# Shaping a minibinder against MraZ

The surface to be covered on the transcriptional regulator MraZ, from Chloroflexota, combines a helical face with neighbouring strands and loops. The binder is a 90-residue minibinder with three helices.

Target sequence: MFAGEFEHTVDAKGRLTIPVKFREALADGLYLTRGLDGCLFAYPPDAWRQIAEQVANRPLTESGARSFSRMFYSSTECRLDKQGRILIPAQLREYAAIENEAVIIGMNSRLEIWGKDRWREFTSRMIEDVFAQQLAGLGI

Starting binder: GVEEEIDEFWKELRRGYEEEMKKSQLPEILRQFEKKLIRILRKQKKKILKIKDPKKKKRAFRRLARAGRRVVKQGVKKIRAMDREASGNQ

The two are predicted to dock like this:
């Protein structure tokens, strides 16, 4: 079960250090895929398998079934190296706007990996919307 | 006076907000929210303290206090929804 928020650097080859607390759950590898809102999703094998089994029992015309199949077949399997790093393919780094810094978010059965600036923009926008909605009556 | 009431109000909001921080799996988002809240409250305190009419000044504070409580309540609610997803509590 993944929880927490961590900032780590990404080296010139595209390697990202995984937080130590997550490494045991990822010891057998992970599936890295394009996520919602312009981040990456990372699943340990057992979580990926459970999701695959749930979706495999649904008609291809059902909402979500085709999207999951595309995610599953387009995923990249990664393994931690001896220093606890994964190599993020260039195409996925481009998709998630990952440059030299990334934010890693624990999301229960998955991790989310964000470019630092994109995460900052996403959270800033969410926060701004709350304030705008609740302070509109004050003329701010 | 109203300045002391504003300061006490902020301390009350912050104490409740810090309790939510202790429970959270995503404390950095909550910290970013708090930074923005502090900035806005400080700005509004300055505006309220410039009001000369004591009755208008007090009304402006009460309005800010009500809005501030709503901001914290809704912001915490939204961030807790994200936090529940992260913790697996569905």
């Amino acid at each position: 079960m993944f929880a927490g928020e961590f900032e780590h650097t990404v080296d010139a080859k595209g390697r990202l250090t995984i937080p130590v607390k997550f490494r045991e759950a990822l010891a057998d590898g992970l599936y890295l895929t394009r996520g919602l809102d312009g981040c990456l999703f990372a699943y340990p094998p057992d979580a990926w398998r459970q999701i695959a089994e749930q979706v495999a029992n649904r008609p291809l015309t059902e909402s979500g079934a085709r999207s999951f199949s595309r995610m599953f077949y387009s995923s990249t399997e990664c393994r931690l190296d001896k220093q606890g790093r994964i190599l993020i393919p260039a195409q996925l780094r481009e998709y998630a706007a990952i440059e030299n810094e990334a934010v890693i978010i624990g999301m229960n059965s998955r991790l989310e990996i964000w470019g630092k600036d994109r995460w900052r923009e996403f959270t800033s926008r969410m926060i701004e919307d709350v304030f705008a909605q609740q302070l509109a009556g004050l003329g701010i | 006076g109203v300045e002391e009431e504003i300061d006490e109000f902020w301390k009350e909001l912050r104490r409740g907000y810090e309790e939510e921080m202790k429970k959270s799996q995503l404390p950095e988002i909550l910290r970013q929210f708090e930074k923005k809240l502090i900035r806005i409250l400080r700005k509004q305190k300055k505006k309220i303290l410039k009001i000369k009419d004591p009755k208008k000044k007090k009304r402006a504070f009460r309005r800010l206090a009500r809005a501030g409580r709503r901001v914290v309540k809704q912001g915490v609610k939204k961030i807790r929804a994200m936090d529940r997803e992260a913790s697996g509590n569905q």

Every structure and outcome here is a computed prediction, untested by experiment. Each variant is made from the current lead, the best design so far, and compared with it. All mutations are in the binder, and target residues are marked as such.

## The helical face of the target

Is L37→S predicted to weaken or strengthen association with the target?

Result: It greatly strengthens the predicted association. The starting binder has no reliable placement, whereas this variant docks with S37, in helix 2, against target F131. A small serine may leave room for the aromatic ring that leucine does not, although there are no starting contacts to compare. This variant becomes the current lead.

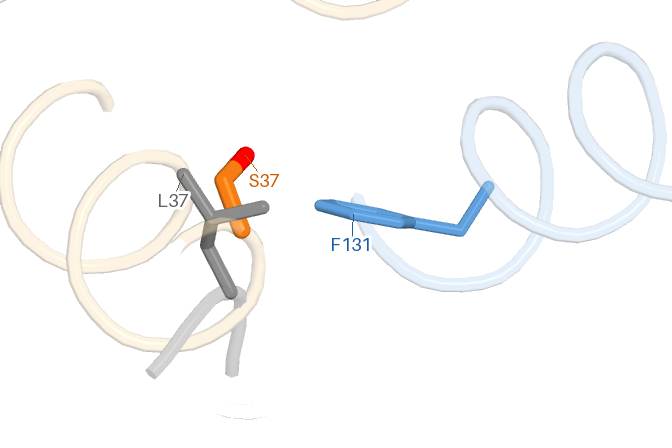
L37→S beside target F131, with the old side chain gray, the new one orange and target residues blue. Each close-up shows one of several predicted models, with close polar atoms joined by dashes; the text follows the consensus of the predictions, so the two can differ.

Is V71→W a gain, a loss or neutral for predicted binding?

Result: A large loss. V71, in helix 3, rests against target F131 and Q134, and with tryptophan the binder no longer docks convincingly. The bulky indole probably overfills a space suited to valine. V71 stays.

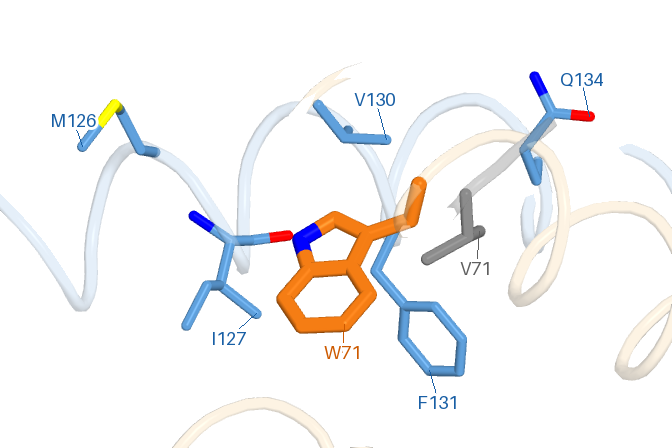
V71→W with target V130, F131 and Q134.

Is R63→L expected to enhance affinity, reduce it or leave it unchanged?

Result: Expected affinity is sharply reduced. R63, in helix 3, hydrogen-bonds to the backbone of target G137 and lies against target L138. Leucine's side chain cannot donate a hydrogen bond, which may be why the variant has no dependable placement. The current lead stands.

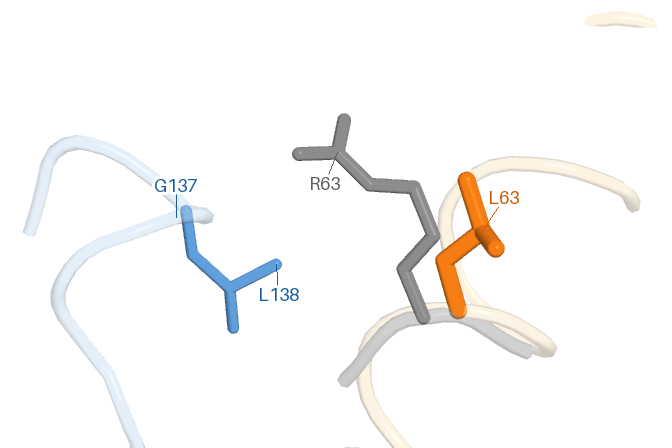
R63→L, overlaid on the earlier design's pose, with target G137 and L138.

Judge F33→H/R70→Y/Q74→I: does modelled binding drop?

Result: Yes, it drops steeply. In the current lead, F33 in helix 2 meets target I127, V130 and F131, while R70 and Q74 in helix 3 touch target Q134. The variant has no clear docking position and is set aside. Polar histidine may suit that hydrophobic patch poorly, but any of the three mutations could contribute.

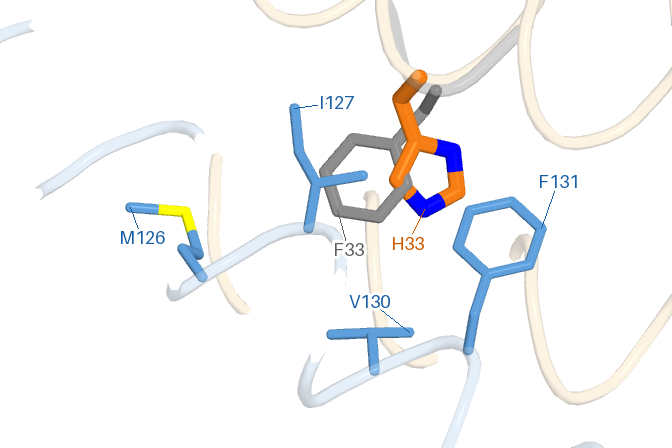
F33→H, overlaid on the earlier design's pose, with target I127, V130 and F131.

Assume R70→Y is introduced alone. Is binding predicted to drop?

Result: Yes, it is predicted to drop a long way. This helix 3 mutation is enough by itself to leave the placement uncertain. A rigid tyrosine ring may be unable to lie along target Q134 as flexible arginine does. R70 stays.

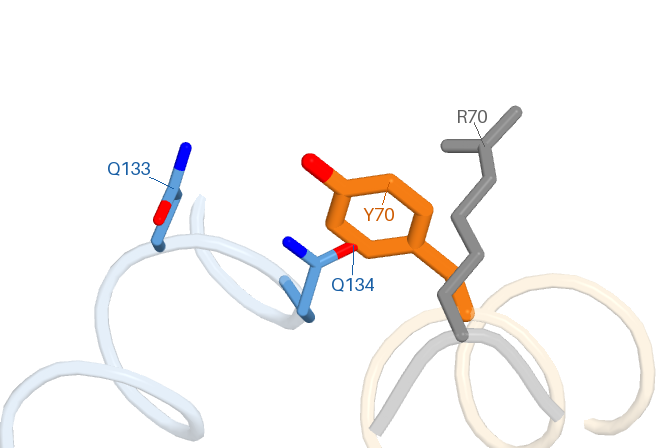
R70→Y, overlaid on the earlier design's pose, with target Q133 and Q134.

Does A67→L weaken or strengthen the computed association?

Result: It weakens it greatly. The methyl group of A67, in helix 3, sits against target L138, and with leucine no reliable complex emerges. Both side chains are hydrophobic, so crowding is the likelier cause. A67 is kept.

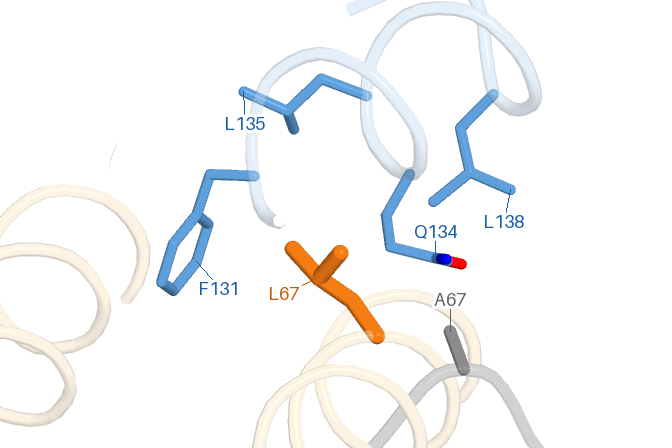
A67→L with target F131, Q134, L135 and L138.

## The target's strands, loops and adjoining helices

Label A86→E: gain, loss or neutral for predicted binding?

Result: Neutral. A86, near the end of helix 3, touches target M107, while glutamate instead contacts target R110 and forms a salt bridge with it. The charge pair may only repay the lost contact and the cost of shedding water. The mutation is not carried forward.

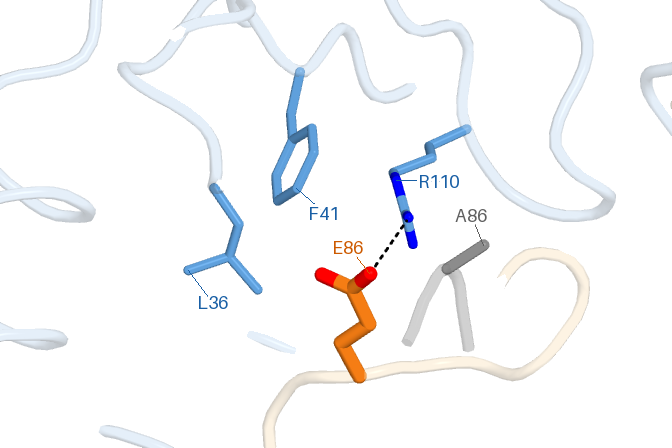
A86→E with target L36, F41 and R110, the old binder overlaid on the new pose.

Does E28→R/R63→K/Q74→M enhance, reduce or preserve predicted affinity?

Result: It reduces it severely. In the current lead, E28 in helix 2 grazes target E5, R63 engages target G137 and L138, and Q74 meets target Q134. The variant cannot be placed reliably and is dropped. Lysine keeps the charge at position 63 but may miss arginine's hydrogen bond, though its effect is not isolated.

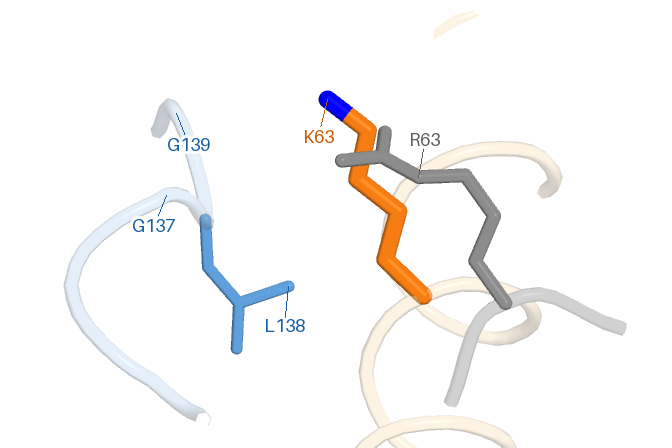
R63→K with target G137, L138 and G139.

Judge L26→A: does computed binding drop?

Result: Yes, it drops heavily. L26, in the loop before helix 2, only brushes target I105 and M107, yet alanine leaves the docking unresolved. Such light contacts hardly explain the size of the loss; leucine may also support the loop's shape. L26 stays.

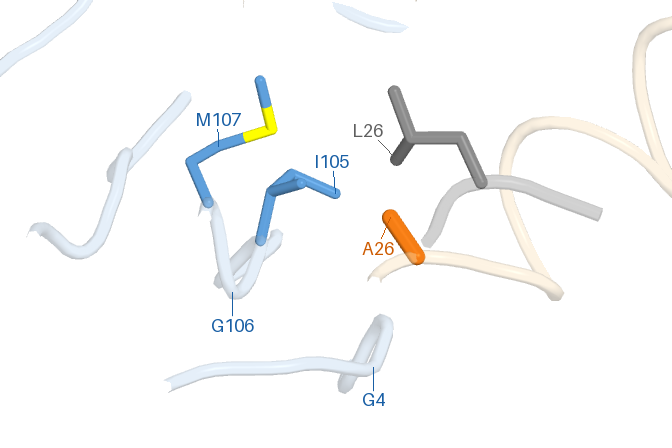
L26→A with target G4, I105, G106 and M107.

Suppose I29→V/Q74→K/A86→S is introduced. Is binding predicted to drop?

Result: Yes, a large drop is predicted. I29, in helix 2, nestles against target W119, T123 and I127, while Q74 and A86 touch target Q134 and M107 respectively. The variant lacks a settled placement. Shorter valine and polar serine may weaken hydrophobic packing, but the three effects cannot be separated. The current lead is unchanged.

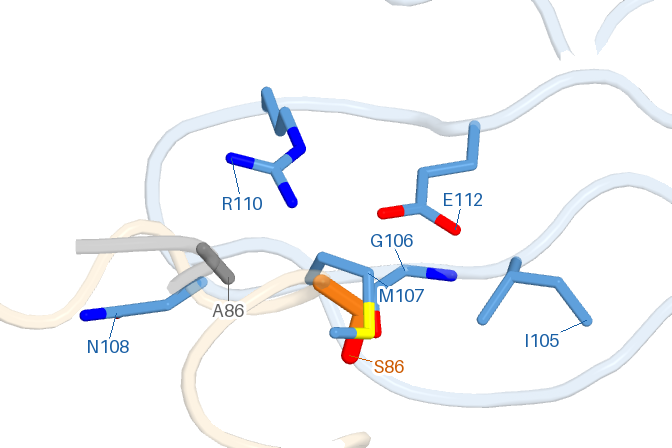
A86→S, overlaid on the earlier design's pose, with target M107, N108 and R110.

Does Q25→D/Q74→K/E85→A weaken or strengthen the modelled association?

Result: It weakens it greatly. Before mutation, Q25 in the binder's loop contacts target A3, Q74 contacts target Q134, and E85 in helix 3 skims target R110. Afterwards no convincing complex forms, and the variant is discarded. It shares Q74→K with the previous variant, which casts suspicion on that mutation without isolating it.

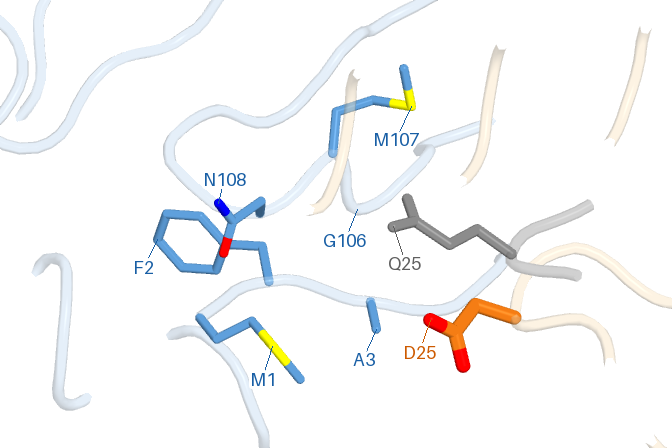
Q25→D with target F2, A3, M107 and N108.

Is K36→S a gain, a loss or neutral for expected binding?

Result: A large loss. K36, in helix 2, forms a salt bridge with target E128 and leans on target F131. Serine has neither the charge nor the long hydrocarbon stem, which plausibly explains the variant's uncertain docking. K36 is retained.

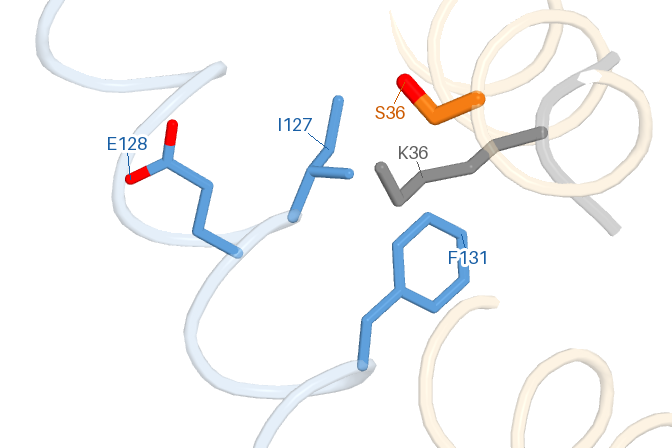
K36→S with target I127, E128 and F131.

Categorise Q32→I/Q44→Y/M82→W: is predicted affinity enhanced, reduced or unchanged?

Result: Strongly reduced. Q32 and Q44, in helix 2, contact target I127 and I140 respectively, and M82 in helix 3 lightly meets target M107, W119, F122 and M126. The variant has no trustworthy placement and is not kept. Tryptophan may be too bulky where methionine can bend to fit, although either glutamine replacement could also matter.

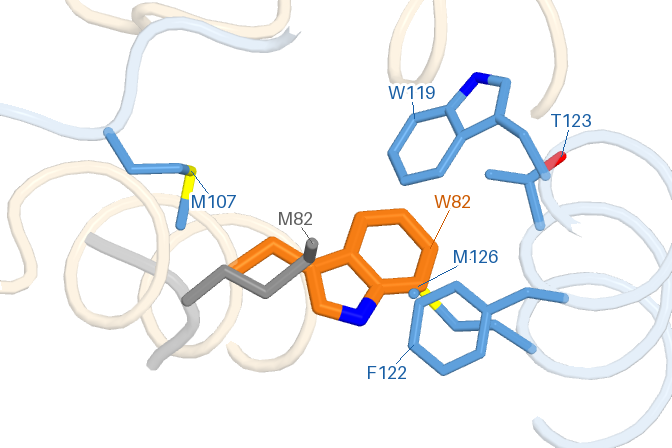
M82→W, overlaid on the earlier design's pose, with target M107, W119, F122 and M126.

## Around target E5, L135 and L138

Judge M21→E/E28→R/G68→L: does predicted binding drop?

Result: No, it climbs a long way. In helix 2, E28 grazes the like-charged target E5, whereas R28 lies against it and forms a salt bridge. In helix 3, G68 has no lasting target contact, while L68 just reaches target F131 and L135 and may also steady the helix. Position 21, in helix 1, makes no persistent contact in either form. The charge reversal is an appealing explanation, but no mutation is isolated. All three join S37 in the current lead.

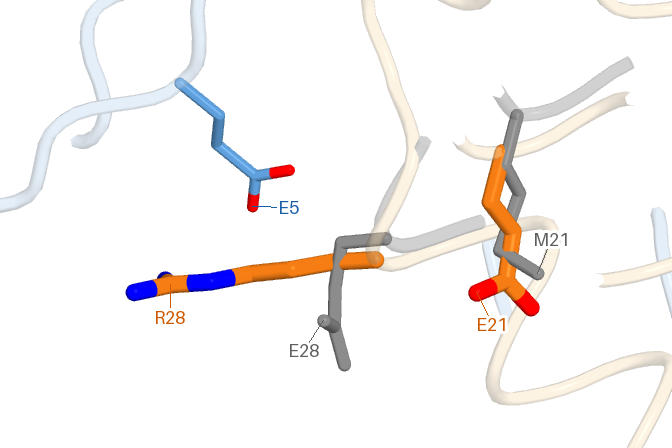
E28→R and M21→E, shown with target E5.

Assume L64→A is introduced. Is binding predicted to drop?

Result: Yes, it is predicted to fall sharply. L64, in helix 3, presses against target L138, and the alanine variant cannot be docked with confidence. Trimming the side chain probably removes useful hydrophobic cover for this target leucine. L64 stays.

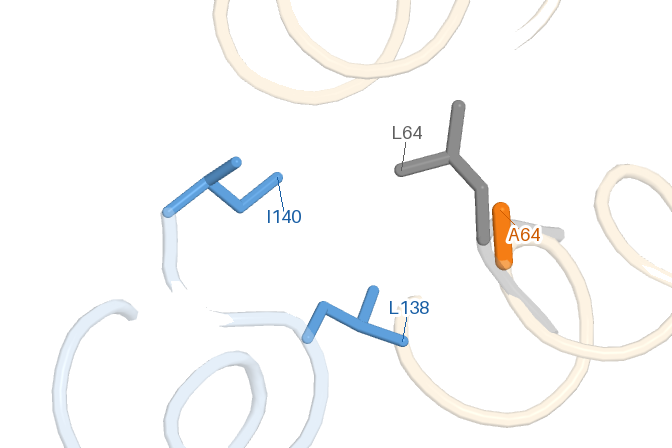
L64→A, overlaid on the earlier design's pose, with target L138 and I140.

Does A60→V weaken or strengthen the predicted association?

Result: It strengthens it. Neither residue at this helix 3 position keeps in contact with the target, so local contacts do not explain the gain. Elsewhere, binder M82 gains a contact with target M126, perhaps through a small shift in how the helix sits. V60 is carried into the current lead.

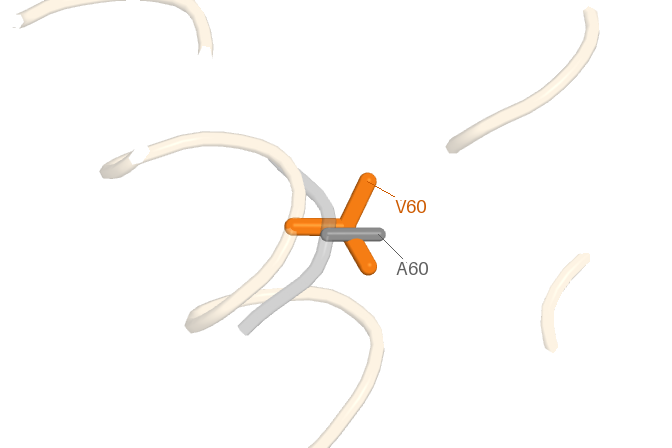
A60→V, with no target residue near enough to be drawn.

## The binder's loop and the end of helix 3

Label Q25→M/F33→L/E85→A: gain, loss or neutral for modelled binding?

Result: Neutral. In the loop, M25 keeps the backbone hydrogen bond to target G4 and the contact with target N108. It loses glutamine's hydrogen bond to the latter but adds contact with target A3. In helix 2, L33 retains target I127 and F131 but loses target V130. In helix 3, A85 removes a negative charge near target D37 and touches target L36, while binder M82 gains contact with target M107. These gains and losses may cancel, and the current lead stands.

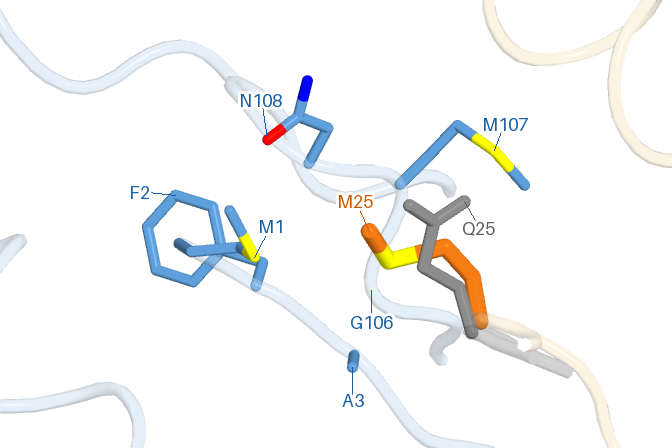
Q25→M with target F2, A3, M107 and N108.

Is Q25→L predicted to enhance affinity, reduce it or be neutral?

Result: Predicted affinity is about the same. Leucine trades this loop position's hydrogen bonds with target G4 and N108 for contact with target M107. Binder A86 also gains target M107, but binder L26 loses target I105, and binder M82 loses its contact with target W119 and its backbone hydrogen bond to target R110. The interface seems to rearrange without net benefit, so Q25 stays.

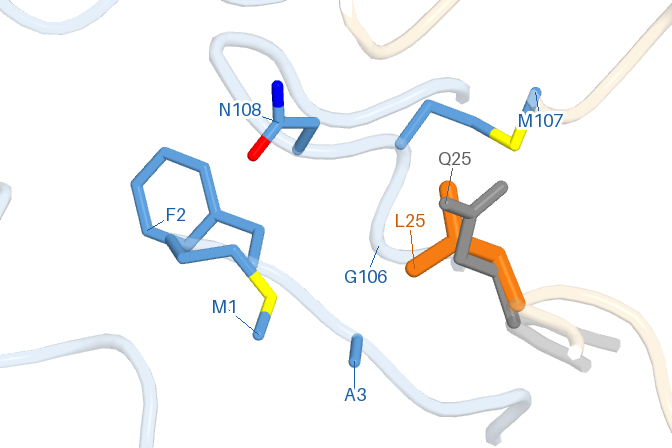
Q25→L with target A3, G106, M107 and N108.

Judge S87→A: does expected binding drop?

Result: No, it holds about steady. S87, at the end of helix 3, has no lasting target contact, and alanine only grazes target F68, probably too lightly to matter. The mutation is not adopted.

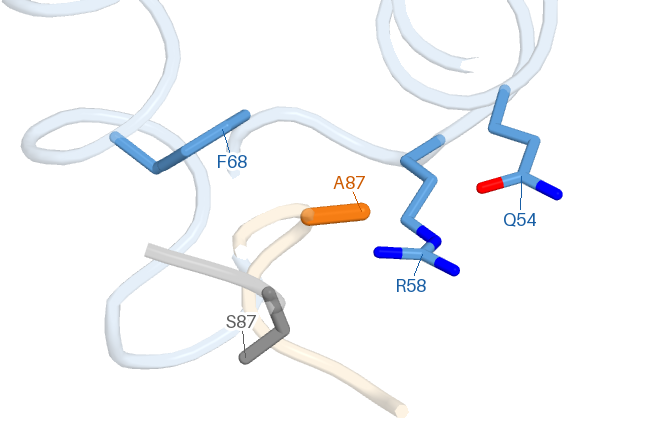
S87→A with target Q54, R58 and F68.

## The whole interface

The best design overall carries M21→E/E28→R/L37→S/A60→V/G68→L. It has a confidently modelled interface and is predicted to bind far better than the starting binder.

Final binder: GVEEEIDEFWKELRRGYEEEEKKSQLPRILRQFEKKSIRILRKQKKKILKIKDPKKKKRVFRRLARALRRVVKQGVKKIRAMDREASGNQ

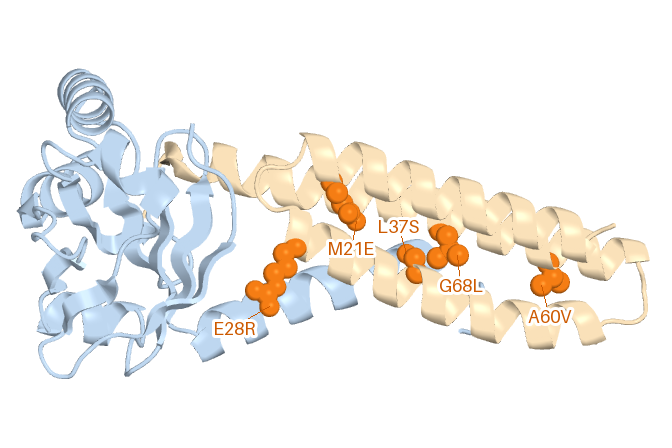
The final complex, with the target pale blue, the binder pale orange and side chains that differ from the start as orange spheres.

The predictions favor a binder whose helices 2 and 3 fit closely around target F131, Q134 and L138. They favor compact side chains at binder S37, A67 and V71, leucines at 26 and 64, and long, positively charged side chains at K36, R63 and R70. In the final complex, R63 and R70 hydrogen-bond to target G137 and Q134 respectively, while binder I29, F33 and M82 cover the largely hydrophobic surface from target W119 to F131.

They also favor binder V60 and, as a group, E21, R28 and L68. Binder R28 still touches target E5 in the final complex, but neither its salt bridge nor that of K36 persists, so those charge pairs deserve caution. Binder positions 25, 86 and 87 tolerate some variation, as do 33 and 85 within one combination.

The changes to avoid, on these predictions, are extra bulk at binder positions 37, 67 and 71, short side chains at 26, 36 and 64, leucine at 63 and tyrosine at 70. Keeping binder Q74 is prudent too: every variant that replaces it fares far worse, although none changes it alone.